The binder covered a broad surface of 4a-hydroxytetrahydrobiopterin dehydratase: an exposed strand edge, the helix beside it, and neighbouring strands and loops. It was a 65-residue minibinder, changed through a series of variants, each compared with the best so far, which I call the working design. All structures and effects on binding here came from computation, not from experiment.

Target sequence: MNAISELAGLDAHHPDVDLRYDGVIVRLITVAPDYYGLSERDLALARQISTIARKLGVPADPSIVQTVLVTIDARDIPTVKPFWRAVLGYQDRDDSPEDLVDPRGRGASLWFQKIGAPDPERNRMHIDIWVPPDQAQARIAAAIAAGGHLVTDEYAPAWWTLADPEGNLADVATTMSRD

Starting binder: MKKVIKMKNGKLYLYDVDTGKEEEATLAELLNDEVEASEVYLEEENGKLSLTMVFGPTSSSSSSQ

The predicted pose of the binder on its target:
């Protein structure tokens, strides 16, 4: 019971494996009739995978770990959300029912932010990039070096807001949100 | 499945489903210090926790050694 390929093929507890030309991404989560989340089974599998990776000489690559989201500013979220749910084929997020997620786990989630009056000089959508906390500063530095600038760090280390040279916004966020 | 992982206020807990007992732990402790911090990332998707492990390229390169 030590072969990673055998564990990856289990019907009830499939790790999601994304085999790439330049590496592999393994996602570990327990999906059972009465539980959906992280369990001790996932922890055990993570240890087995780490052991196998070390044996094979395959190093970790934290530089490709990220999650991308789109934030939509809306005056009345119930009015706009049904359109986005329908056009994307998304579903409500369990822990934030005002947001939408791809049930297939492939597309970027949509986050809705309530606003009072729209600012006509600002786009009402922006990109959020969630990275590991130890990767955030390098990502920000690379974005600035490529012509961007820091708009605010008021909410760091939860997130930083950057802009491209034309003022289009992006947030770099970490998994340990202040909010 | 007898134990699950929960997050509360940015902290992780090992939760025993049968007894209801919770014990705070770091991710490293939950992995018995057997997984390098650079190999594993805690993520949240659909309000549920998961782990992501990323490996590659498949060969040692001159870039860091």

## Variant 1: positions 34 and 51

Changing E to S at position 34 and L to M at position 51 weakened predicted affinity. Binder loop residue E34 had formed a salt bridge with target R47, whereas serine made a backbone hydrogen bond to target R54. M51 kept leucine's strand pairing and its packing on target L28 and L38, so the lost charge pair seemed the likelier cost.

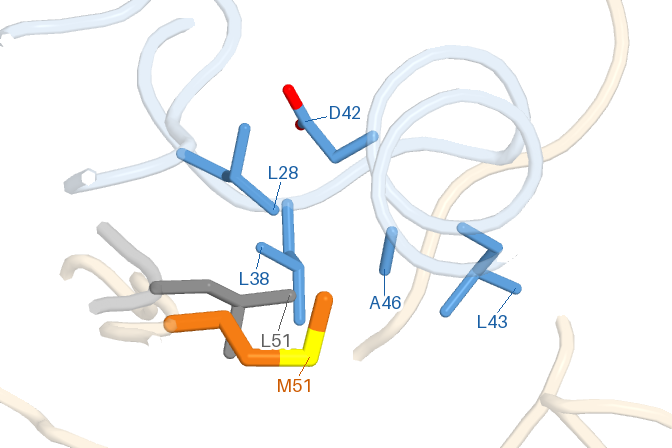
L to M at position 51 near target L28 and L38, with the old side chain gray, the new one orange and target residues blue. Each close-up shows one of several predicted models, with close polar atoms joined by dashes; the discussion ignores those that don't recur across predictions.

## Variant 2: positions 49 and 50

Together, L to E at position 49 and S to D at position 50 greatly weakened predicted binding, and no reliable pose emerged. In the binder's last strand, L49 had paired with and packed against target L38, while S50 lay on target I29. Placing carboxylates against these greasy residues probably cost too much desolvation.

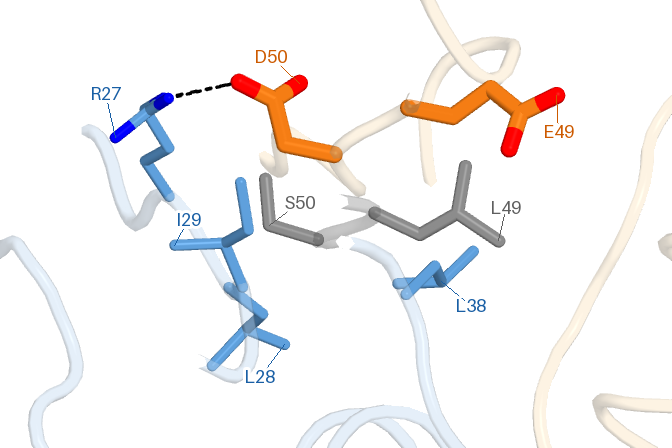
L to E at position 49 and S to D at position 50, beside target R27, L28, I29 and L38.

## Variant 3: positions 1 and 31

With M to K at position 1 and L to E at position 31, modelled binding appeared sharply diminished, and the binder's placement became uncertain. Its N-terminal M1 had rested on target Y35 and S39, and its helical L31 on target L43. Both mutations replaced hydrophobic contacts with charges, so either could have been responsible.

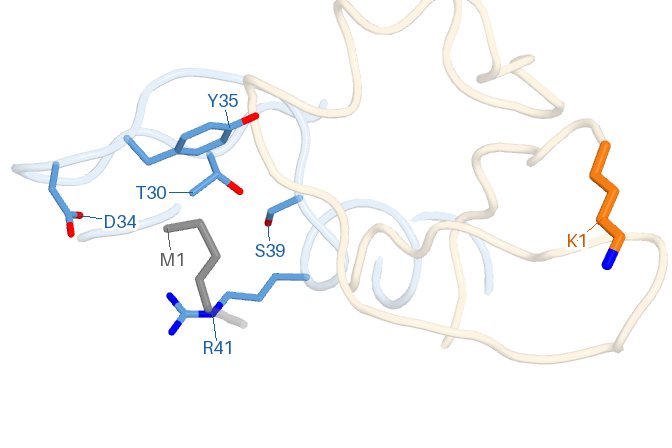
M to K at position 1, overlaid on the working design's pose, near target T30, Y35 and S39.

## Variant 4: positions 45 and 53

The model estimated that E to I at position 45 with M to F at position 53 boosted binding. Binder strand residue E45 had lacked a stable contact, but isoleucine packed on target T67, L69 and W130. F53 kept methionine's backbone pairing with target V26 and its packing on target A46, I49 and S50, and also reached target L28. Both plausibly buried more nonpolar surface. This became the working design.

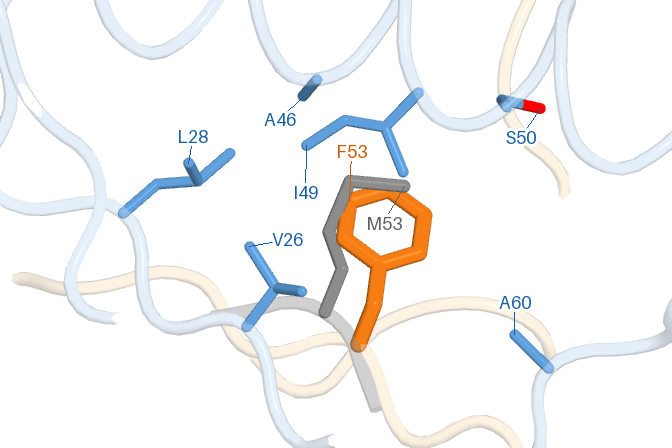
M to F at position 53 among target V26, L28, A46, I49 and S50.

## Variant 5: positions 44 and 53

Judged against the working design, E to A at position 44 with F to M at position 53 had a looser predicted hold. Restoring methionine gave up the contact with target L28. Alanine still touched target T175 but lost the backbone hydrogen bond made by binder E44. This fitted a preference for phenylalanine at 53 without proving it.

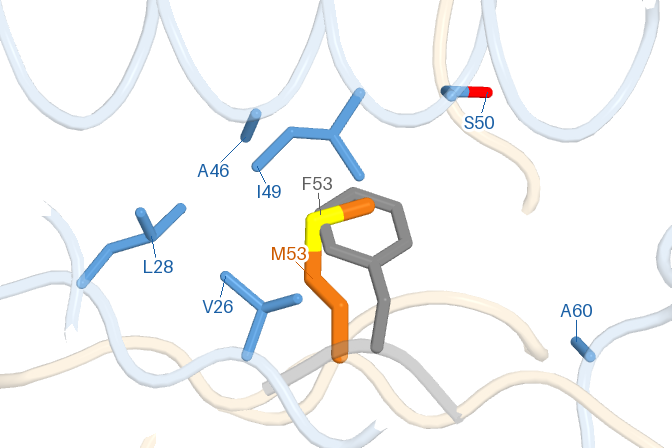
F to M at position 53 among target V26, L28, A46, I49 and S50.

## Variant 6: positions 41 and 52

Computed affinity was lower with Y to M at position 41 and T to M at position 52. Binder M41 kept tyrosine's contacts with target P62, V65, V131 and P132 and added W130, while binder M52 reached beyond target V65 to I25 and R27. However, the pose shifted and hydrogen bonds to target Y35, S50 and T67 disappeared, perhaps outweighing the extra packing.

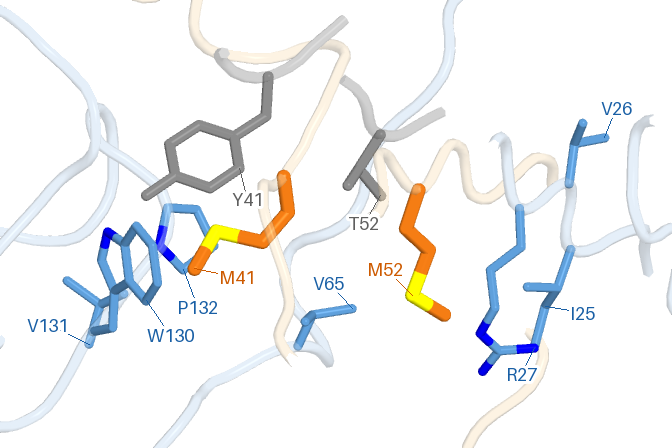
Y to M at position 41 and T to M at position 52, near target I25, R27, V65, W130 and P132.

## Variant 7: positions 31 and 44

Introducing L to Y at position 31 and E to Q at position 44 weakened predicted affinity. Tyrosine sat on target L43 as leucine had, gaining no new partner. Glutamine, like alanine earlier, lost the backbone hydrogen bond to target T175, which suggested that glutamate helped position this part of the binder's strand.

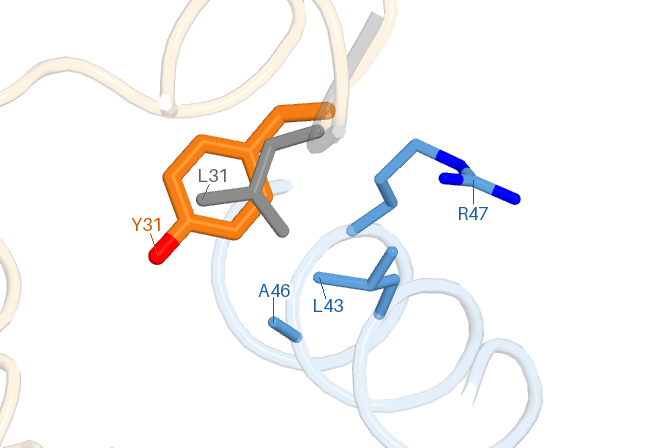
L to Y at position 31 beside target L43, A46 and R47.

## Variant 8: positions 48 and 49

K to R at position 48 with L to V at position 49 strengthened predicted binding. Binder K48 had packed on target Y36. Arginine kept that contact, added packing on target I29 and R93, and formed a salt bridge with target D95, probably offsetting the positive charge of R93 nearby. Valine preserved leucine's interactions with target L38. Both mutations were carried forward.

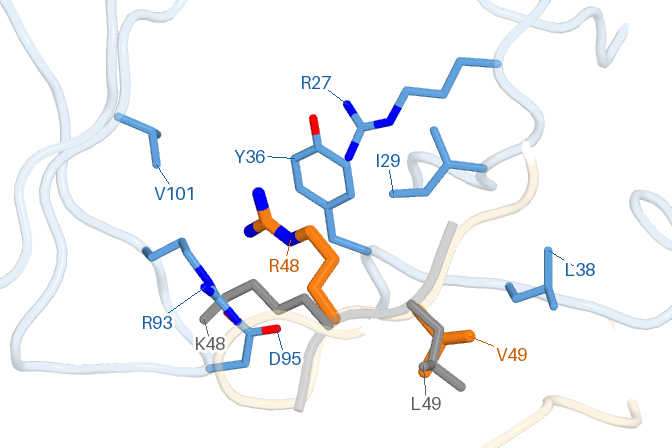
K to R at position 48 and L to V at position 49, near target I29, Y36, L38, R93 and D95.

## Variant 9: positions 44 and 50

In the presence of E to N at position 44 and S to E at position 50, computed binding appeared much diminished. Asparagine lost the backbone bond to target T175 and only grazed the surface. Glutamate at 50 still touched target I29 but lost serine's packing on target R27, with no salt bridge in exchange. As with aspartate earlier, an acid may have suited this site poorly.

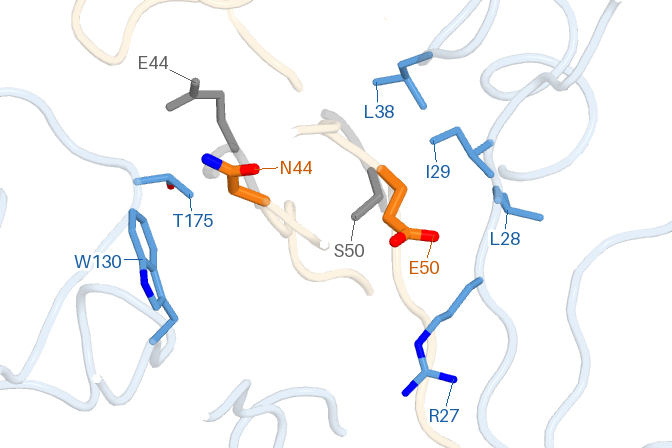
E to N at position 44 and S to E at position 50, near target R27, I29, W130 and T175.

## Variant 10: positions 5 and 9

The model estimated that I to L at position 5 with N to G at position 9 greatly diminished binding. Leucine retained isoleucine's contacts with target Y35, L38, S39 and L43, and binder loop position 9 hardly met the target either way. Hydrogen bonds to target S50, T67 and T175 were lost elsewhere, but the local contacts did not explain so large a drop.

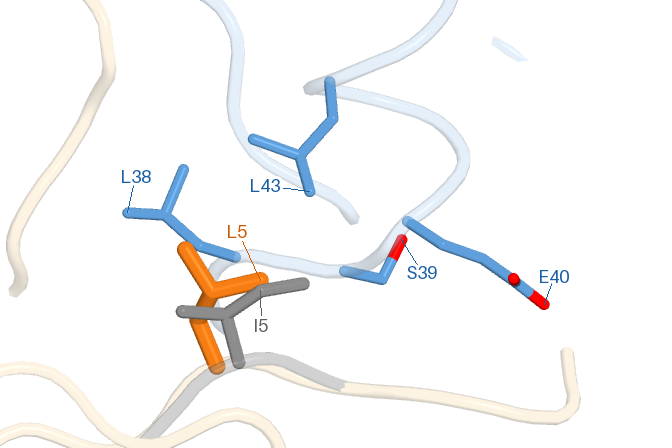
I to L at position 5 beside target L38, S39, E40 and L43.

## Variant 11: positions 43 and 51

The predicted hold was far looser with E to L at position 43 and L to A at position 51, and the model found no dependable pose. Binder E43 had hydrogen-bonded to target T67, which leucine's side chain could not do. Alanine was probably too small to replace binder L51 against target L28 and L38.

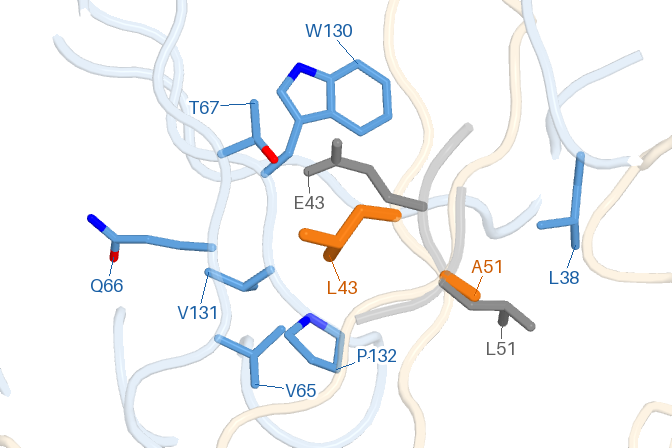
E to L at position 43 and L to A at position 51, near target L38, V65, T67 and W130.

## Variant 12: positions 46 and 49

Modelled affinity was higher with N to R at position 46 and V to M at position 49. Binder loop residue N46 had hydrogen-bonded to target R93 and D99. Arginine kept the backbone bond to R93, formed salt bridges with target E98 and D99, and packed on target L69 and W111. Methionine matched valine's contacts with target L38, so arginine seemed the likelier contributor. This became the working design.

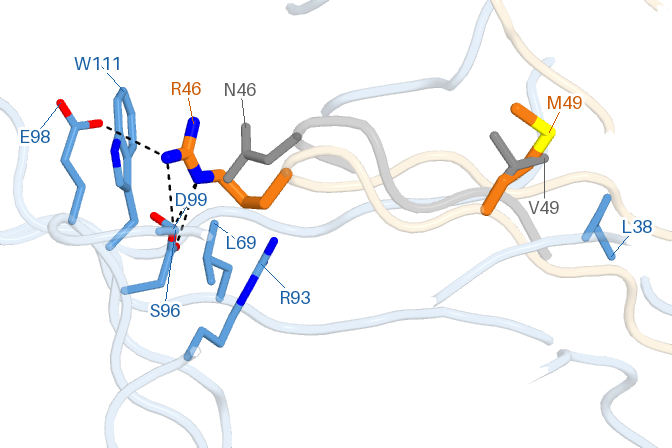
N to R at position 46 and V to M at position 49, near target L38, L69, E98, D99 and W111.

## Variant 13: positions 43 and 45

Changing E to I at position 43 and I to R at position 45 weakened predicted affinity. Isoleucine at 43 traded the hydrogen bond to target T67 for packing on target V65. Arginine at 45 stayed on target W130 and bonded to target S109, but also left T67. Losing hold of that threonine may have been the cost.

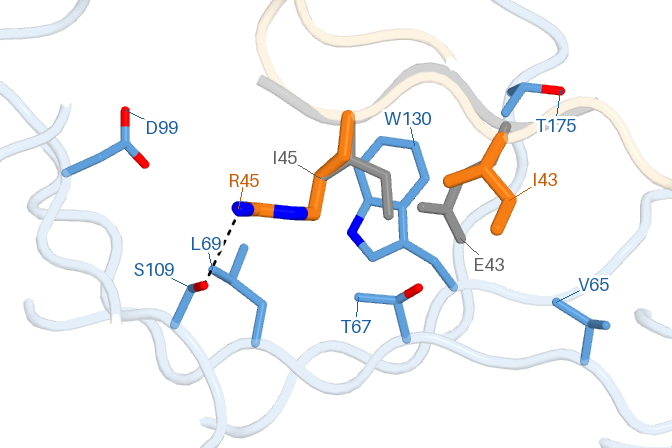
E to I at position 43 and I to R at position 45, near target V65, T67, S109 and W130.

## Variant 14: positions 32 and 58

N to W at position 32 with T to I at position 58 left predicted binding about unchanged. Tryptophan packed on target R47, as asparagine had. In the binder's tail, isoleucine stayed on target G23 but exchanged contacts with target D22, V24 and I25 for R20 and I64, apparently an even trade. Neither mutation was kept.

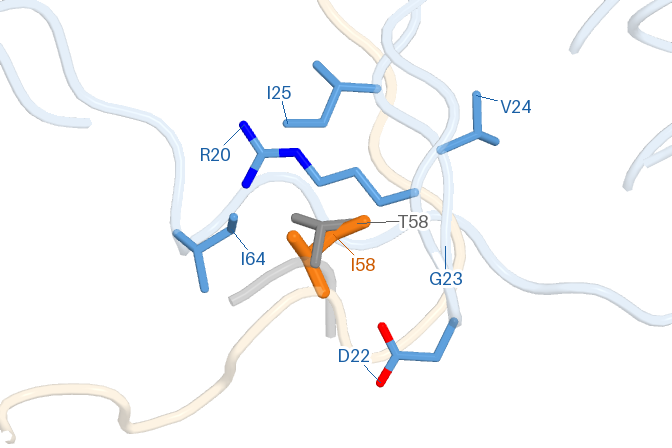
T to I at position 58 near target R20, D22, G23 and I64.

## Variant 15: positions 30 and 52

With L to Y at position 30 and T to M at position 52, modelled binding appeared diminished. Tyrosine reproduced leucine's contacts with the target helix at L43 and R47. Methionine packed on target R27 and V65, which threonine had only brushed, but backbone bonds to target E40 and S50 were lost elsewhere. As before, extra bulk at 52 may have nudged the binder out of place.

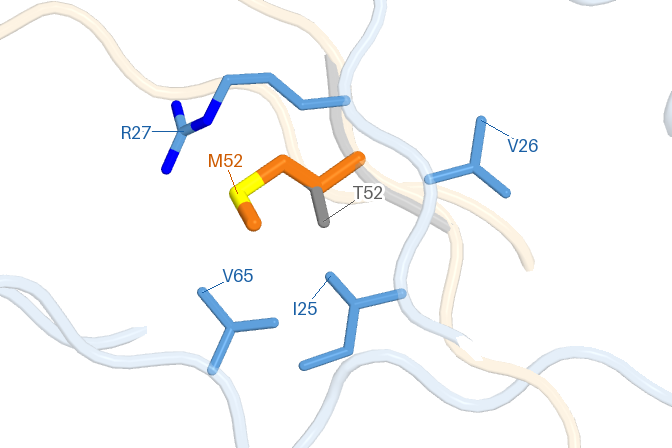
T to M at position 52 near target I25, V26, R27 and V65.

## The resulting design

Variant 12 was the best overall, with far stronger predicted binding than the start and a confidently modelled interface. It carried the new residues I45, R46, R48, M49 and F53.

Final binder: MKKVIKMKNGKLYLYDVDTGKEEEATLAELLNDEVEASEVYLEEIRGRMSLTFVFGPTSSSSSSQ

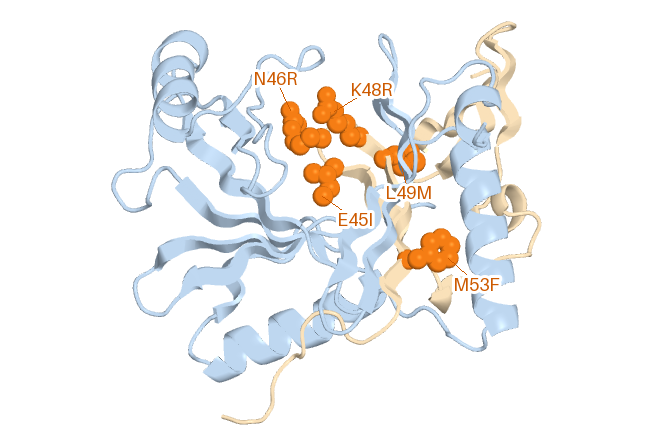
The final complex, with the target pale blue, the binder pale orange and side chains that differ from the start as orange spheres.

## What this target wanted

Mutations always came in pairs, so preferences at single positions were inferences. The predictions favored backbone pairing along target V24, V26, L28 and L38, backed by hydrophobic side chains at binder positions 49, 51 and 55, an aromatic at 53, and isoleucine at 5. They also favored isoleucine at 45 against target W130, arginines at 46 and 48 reaching target D95, E98 and D99, and keeping glutamate at 43 and 44 near target T67 and T175.

The computed results argued against acids at binder positions 49 and 50, charges in place of M1 and L31, shrinking L51, and methionine at 52. Added contacts alone were no guarantee, and the predictions favored those that left the existing pose intact.